The binder covers one face of a β-sheet in a bacterial DUF1795 domain-containing protein, along with a neighbouring helix. On this surface, acidic and small polar side chains lie beside aliphatic and aromatic ones.

Target sequence: MKSAARLRSPARGGFFVLALLISVGIAQAQNEPILVPDAVDYQKLLPLLPEAPEGWTAEKAEGSTEDVGGFRITNAHRDYHKGEGDKAPTAAISILDSVANPDYVSATSAAWNDTTETEDGYGKPVTIDGNAGREDYDKPQKHASLWVMVANRYFVQIELQNQDPKELQEWIKRVDLKKLAEIK

The starting design, a helical minibinder of 66 residues: MTAKELREMAMEILKDMIDEIAKKSGEEKGKLLDMFFMVLDNAFSYQIISEEDVEYLEEQYEKVKN

Backbone model:
Amino acid sequence: MKSAARLRSPARGGFFVLALLISVGIAQAQNEPILVPDAVDYQKLLPLLPEAPEGWTAEKAEGSTEDVGGFRITNAHRDYHKGEGDKAPTAAISILDSVANPDYVSATSAAWNDTTETEDGYGKPVTIDGNAGREDYDKPQKHASLWVMVANRYFVQIELQNQDPKELQEWIKRVDLKKLAEIK
Amino acid sequence: MTAKELREMAMEILKDMIDEIAKKSGEEKGKLLDMFFMVLDNAFSYQIISEEDVEYLEEQYEKVKN
Repeated sequence: MKSAARLRSPARGGFFVLALLISVGIAQAQNEPILVPDAVDYQKLLPLLPEAPEGWTAEKAEGSTEDVGGFRITNAHRDYHKGEGDKAPTAAISILDSVANPDYVSATSAAWNDTTETEDGYGKPVTIDGNAGREDYDKPQKHASLWVMVANRYFVQIELQNQDPKELQEWIKRVDLKKLAEIK
Repeated sequence: MTAKELREMAMEILKDMIDEIAKKSGEEKGKLLDMFFMVLDNAFSYQIISEEDVEYLEEQYEKVKN
């Protein structure tokens, strides 16, 4: 369940950010809807969720496309684990299509320059294959997180439990970000 | 759009998701829950909603998660 990851990081350090879905709907009602393509069907995103690396087991890749408040939102997700037990390493990869708009790009720039470092972890901007992103690590929880924005549209999230945060770079390499950028 | 308006938009969308989750069961509920938490995490990570907002939304989710 993703709530544990969010509770740990947000409860202690406070960070980040929004999908700007309502501006999209208002623009469609008033003007030619140039900035608001429909979210892709989740089935187009499922192939980008990698098979398990050696020594790991992957759960079934799943996704959904939902209409919420007049907007389409698409999510694709896959869970991974290595071994058994409450200390076993786990990973989760998610892709969100909530369609970028100009206000969101502005907010993203401000939030991703914010760097924090405490005894309990850190949050910092990163760049992954030319894509802006953010890395966060919660030491007490042993939880590492990476967000990457692709094509001003897709968000890729990597969440790691019981792994060194350096492993985020290995996991993100397994997602073909160039191929993601080409999906329309 | 102002920061306040952006927050209000995000909160309304997330609350609408909770309402939809309350109407669903089984696999359909699980898929919408996954989407809810991904959007929640995204909104918090971009500082559109606060830690207090997250706590509120999670309390509302707890009322409907089963």

All structures and effects on binding described here are computed, and none is measured in a laboratory.

## Step 1: M38Q, N42I, Q47P

The predicted consequence of M38Q, N42I and Q47P is weakened binding. In the binder's second helix, M38 rests against target N75, S94, I95, L96 and W147, and N42 hydrogen-bonds to target Y104. Loop residue Q47 only grazes the surface. The variant cannot be placed reliably, and no single substitution can be blamed.

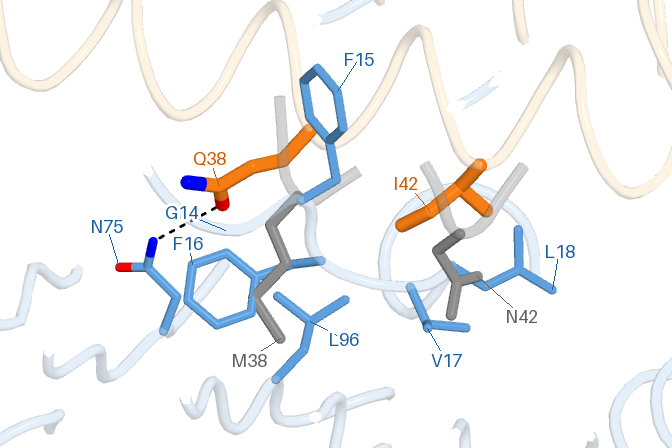
M38Q and N42I near target F15, L18, N75 and L96, with old side chains gray, new ones orange and target residues blue. Dashes in these pictures mark polar contacts in a single prediction; the text counts only contacts that most of the models share.

## Step 2: L32A

If L32A goes ahead, the running best, still the starting design, is expected to remain the better binder. L32, in the second helix, leans on target E66. Alanine probably falls short of it, though the variant's pose is uncertain.

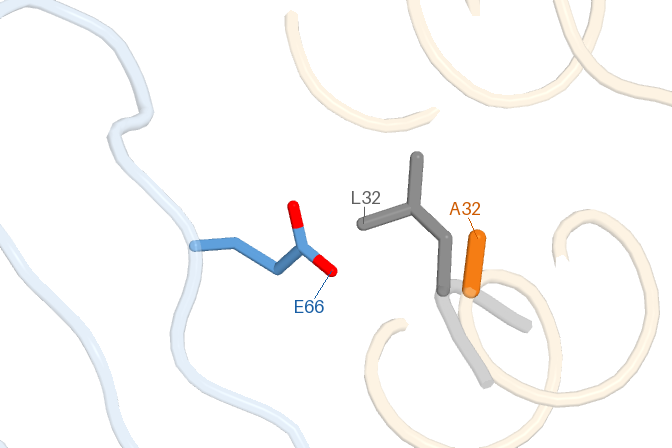
L32A beside target E66, with the variant laid onto the earlier pose.

## Step 3: M35R

The computed binding call for M35R is a loss. M35 reaches from the second helix across target E66, I73, T74 and N75. Arginine yields no dependable pose, which suggests that its bulky, charged tip fits poorly even with a glutamate nearby.

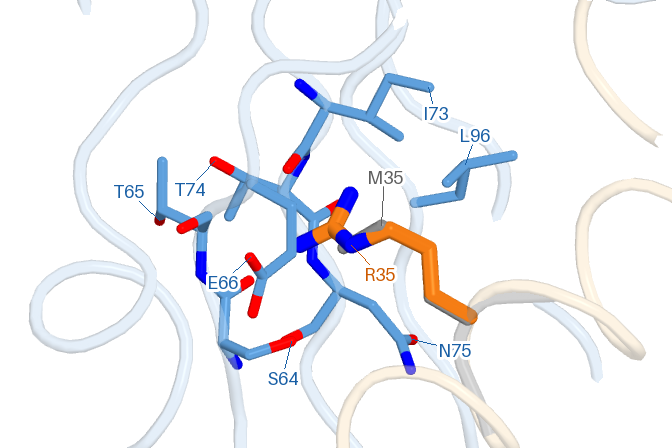
M35R overlaid on the earlier pose, among target E66, I73, T74 and N75.

## Step 4: K31Q, M38T, S45V

For the K31Q, M38T and S45V variant, predicted binding improves greatly. Along the second helix, position 31 trades packing on target S64 for a hydrogen bond to target E62. T38 keeps only target L96 from methionine's broad footprint, and V45 packs against target W147 where serine made a hydrogen bond.

The binder shifts, bringing its first helix in: I13 meets target I73, and D16 touches target V68 and hydrogen-bonds to the G69 backbone. A smaller residue at 38 may allow this reseating, but the credit cannot be divided. All three are carried forward.

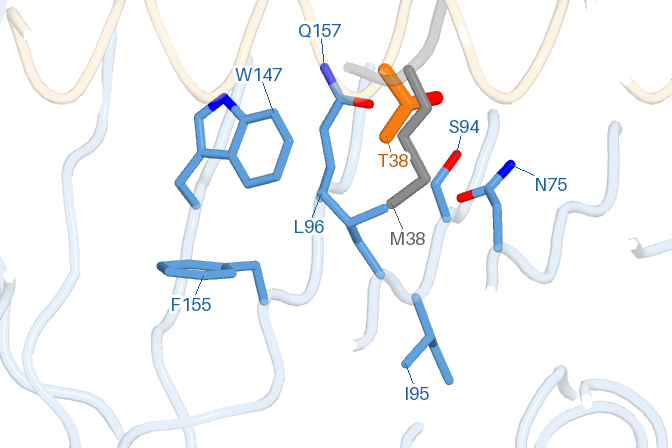
M38T with target N75, S94, L96 and W147.

## Step 5: L33G

The modelled consequence of L33G is roughly preserved binding. L33, in the second helix, only brushes target K2, and glycine has no stable partner. Elsewhere Q47 gains target V17, while binder L6, I13 and F37 lose contacts. The running best keeps its leucine.

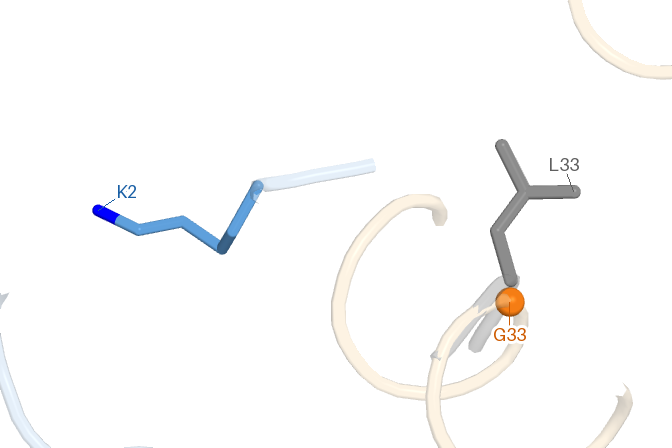
L33G near target K2.

## Step 6: N42I

With N42I alone, the running best is predicted to remain by far the better binder. N42 sits against target L96 and W147, and isoleucine leaves the complex without a convincing pose. Those neighbours look inviting for a hydrophobic residue, so the trouble may be the branched shape or the missing amide.

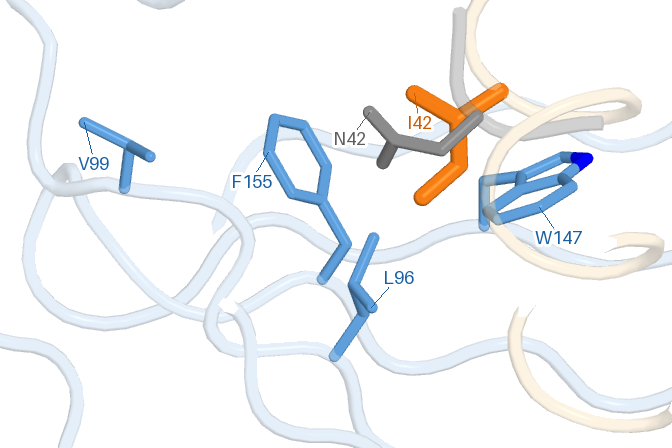
N42I among target L96, V99, W147 and F155.

## Step 7: E20K

The predicted call for E20K is a gain. In the first helix, glutamate hardly reaches target V68, whereas lysine packs against it. Binder L6 also picks up target D103, and V54 target R12. Lysine's long aliphatic stem plausibly suits the valine, and its charge the acidic strand around it. K20 joins the running best.

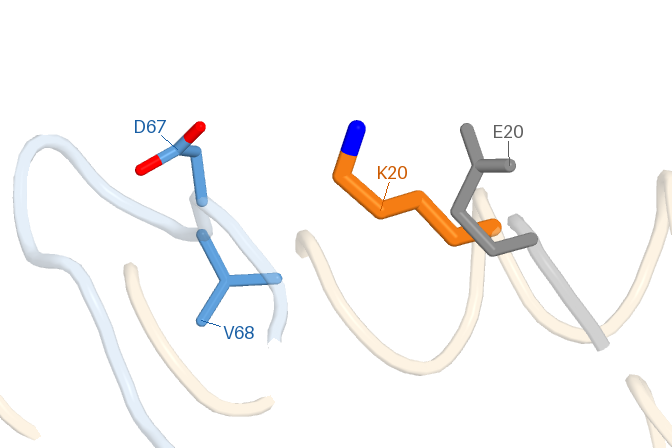
E20K beside target D67 and V68.

## Step 8: M35L

For the M35L variant, modelled binding deteriorates sharply. Methionine spans target S64, E66, I73, T74 and N75, of which leucine retains only E66 and N75. The binder moves, and the losses include Q31's packing on target E62 and a hydrogen bond from T38 to target S94. Hydrophobicity seems insufficient without methionine's reach and flexibility.

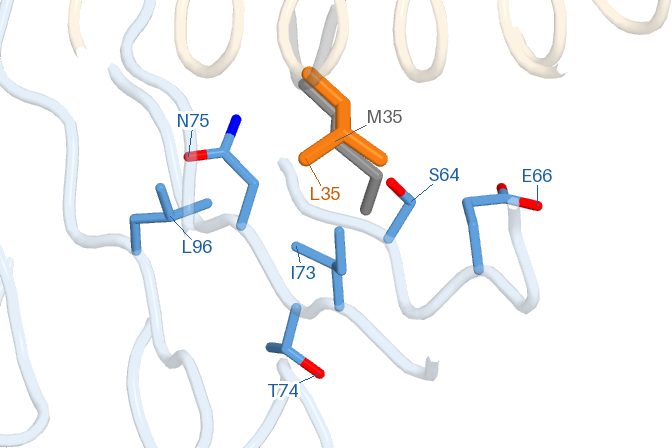
M35L against target S64, E66, I73, T74 and N75.

## Step 9: D34S

D34S has the expected consequence of leaving binding about the same. In the second helix, serine keeps aspartate's packing on target H77, adds hydrogen bonds to target N75 and H77, and pairs backbone to backbone with target L18. As the pose adjusts, D41 gains target W147, but F44 and V54 leave target R12. These changes may cancel, and D34 stays.

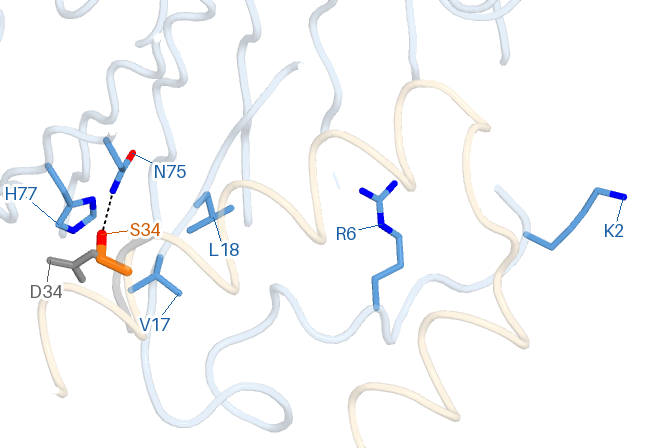
D34S with target L18, N75 and H77.

## Step 10: L33G with K20 present

If L33G goes ahead now, the running best is predicted to be outperformed. Neither residue holds a contact with the target. Elsewhere, binder F37, N42 and Q47 gain target R6, F155 and F16 respectively, while V54 loses target R12. The effect looks indirect, and the contacts do not explain why it differs from step 5. G33 is kept.

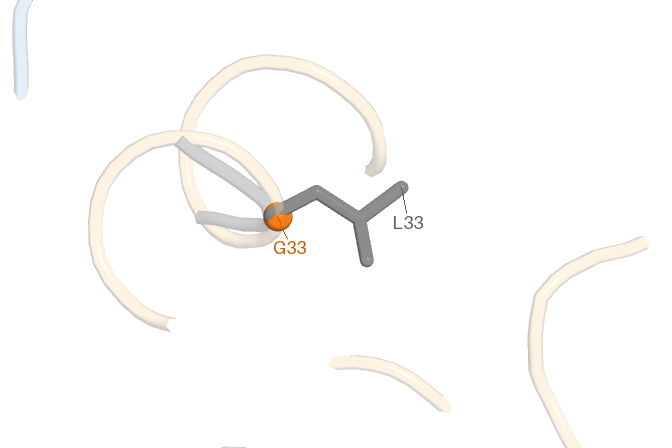
L33G, with no target residue close enough to draw.

## Step 11: K24R

The computed call for K24R is essentially no change. From the loop between the helices, lysine skims target E66, and arginine forms a salt bridge with it. The pose shifts, however, and the contacts gained in step 10 disappear, perhaps offsetting the new ones. The substitution is not retained.

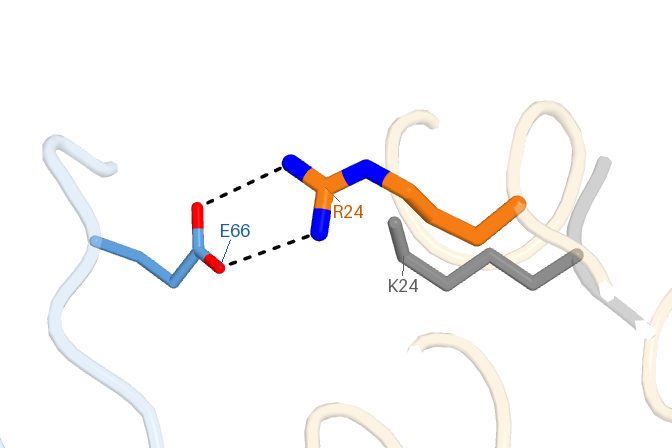
K24R beside target E66.

## Step 12: T2K, M9E, K20E

For the T2K, M9E and K20E variant, predicted binding falls steeply, and no reliable pose emerges. T2 has no lasting contact, but M9 in the first helix lies against target F71, N101 and Y104, and K20 against target V68. Putting a carboxylate among aromatic rings and reversing step 7 could both hurt, though their shares are unknown.

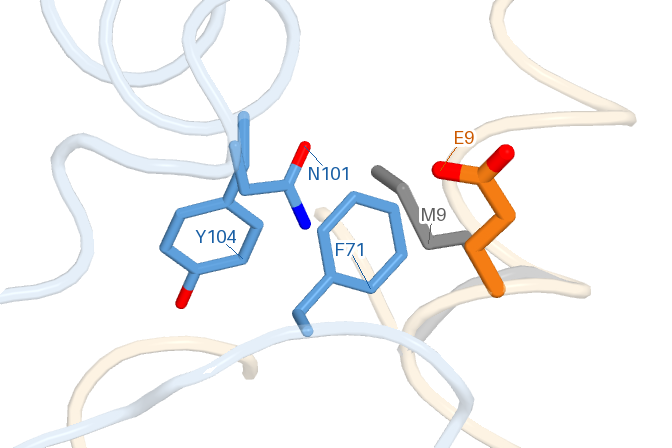
M9E laid onto the earlier pose, near target F71, N101 and Y104.

## Step 13: M35D

The predicted consequence of M35D is greatly weakened binding, with no trustworthy placement. Aspartate is probably too short to cover methionine's patch, and would put negative charge beside target E66. Like arginine and leucine, it lacks a long, unbranched, wholly nonpolar side chain.

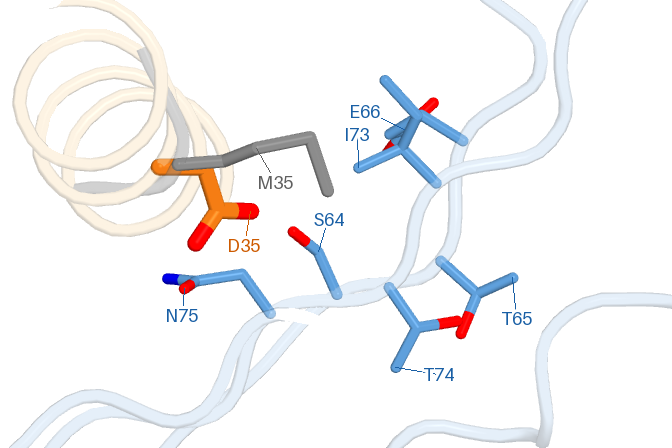
M35D overlaid on the earlier pose, among target S64, E66, I73 and N75.

## Step 14: Y46A

With Y46A, the running best is expected to be surpassed. At the end of the second helix, tyrosine touches target T108, A111, W147 and F155, while alanine keeps only T108. The binder shifts, so removing the ring may let the helix settle more comfortably despite the smaller footprint. A46 is carried forward.

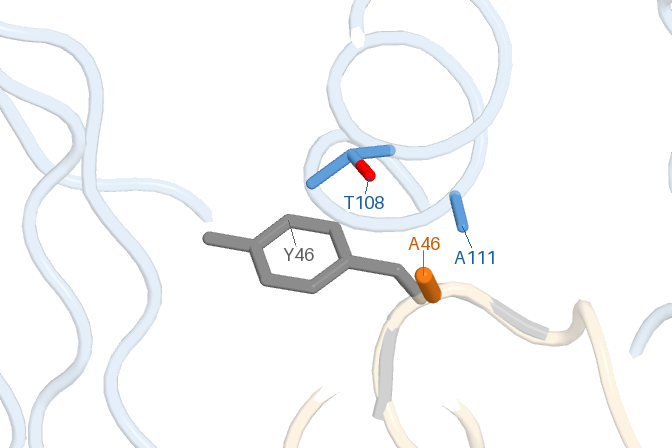
Y46A near target T108 and A111, with the old binder laid onto the new pose.

## Step 15: N42V

The modelled call for N42V is a loss. Valine still meets target W147 and F155 in a shifted pose, but gives up target L96 and the hydrogen bond to target Y104. Together with N42I, this suggests that the site prefers a small amide to a β-branched hydrocarbon.

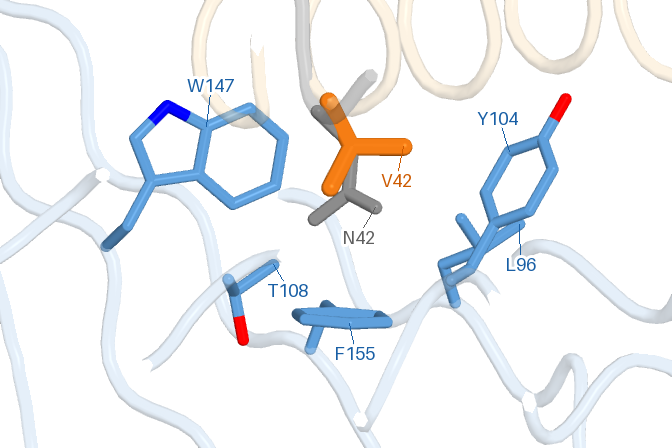
N42V among target L96, Y104, W147 and F155.

## Step 16: L6M, E27D, D41H

For the L6M, E27D and D41H variant, predicted binding persists about unchanged. In the first helix, position 6 keeps target D103 and swaps target Y104 for A107. In the second, position 27 stays peripheral, while H41 removes a negative charge near target E159 and hydrogen-bonds to target W147 and Q157. That looks favorable, but the pose moves and histidine's own effect is not isolated. None is kept.

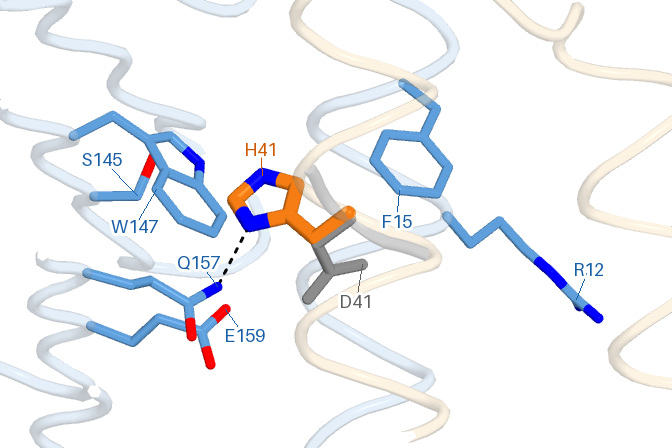
D41H with target W147, Q157 and E159.

## The overall best

The design from step 14 carries E20K, K31Q, L33G, M38T, S45V and Y46A. Its interface is confidently modelled, and it is predicted to bind far better than the start.

Its sequence: MTAKELREMAMEILKDMIDKIAKKSGEEKGQLGDMFFTVLDNAFVAQIISEEDVEYLEEQYEKVKN

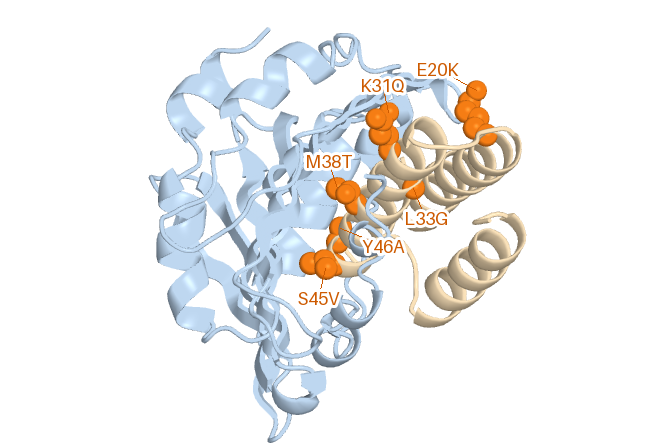
The whole final complex, with the target pale blue, the binder pale orange and side chains that differ from the start as orange spheres.

## What this target wants

The predictions favor a second helix that lays methionine 35 across the target's strands, leucine 32 on target E66, and asparagine 42 among target L96, Y104 and W147. They favor glutamine 31, threonine 38 and valine 45 as a set, a small residue at 46 and, with K20 present, glycine at 33. In the first helix, they favor lysine 20 against target V68, with nonpolar M9 and I13 covering target F71 and I73.

They argue against charge or leucine at binder position 35, β-branched hydrophobic residues at 42, trimming 32 to alanine and, less certainly, glutamate at 9. Added hydrogen bonds or salt bridges at 24, 34 and 41 bring no clear predicted gain in the variants tried, so fit along the sheet appears to matter more than extra polar contacts.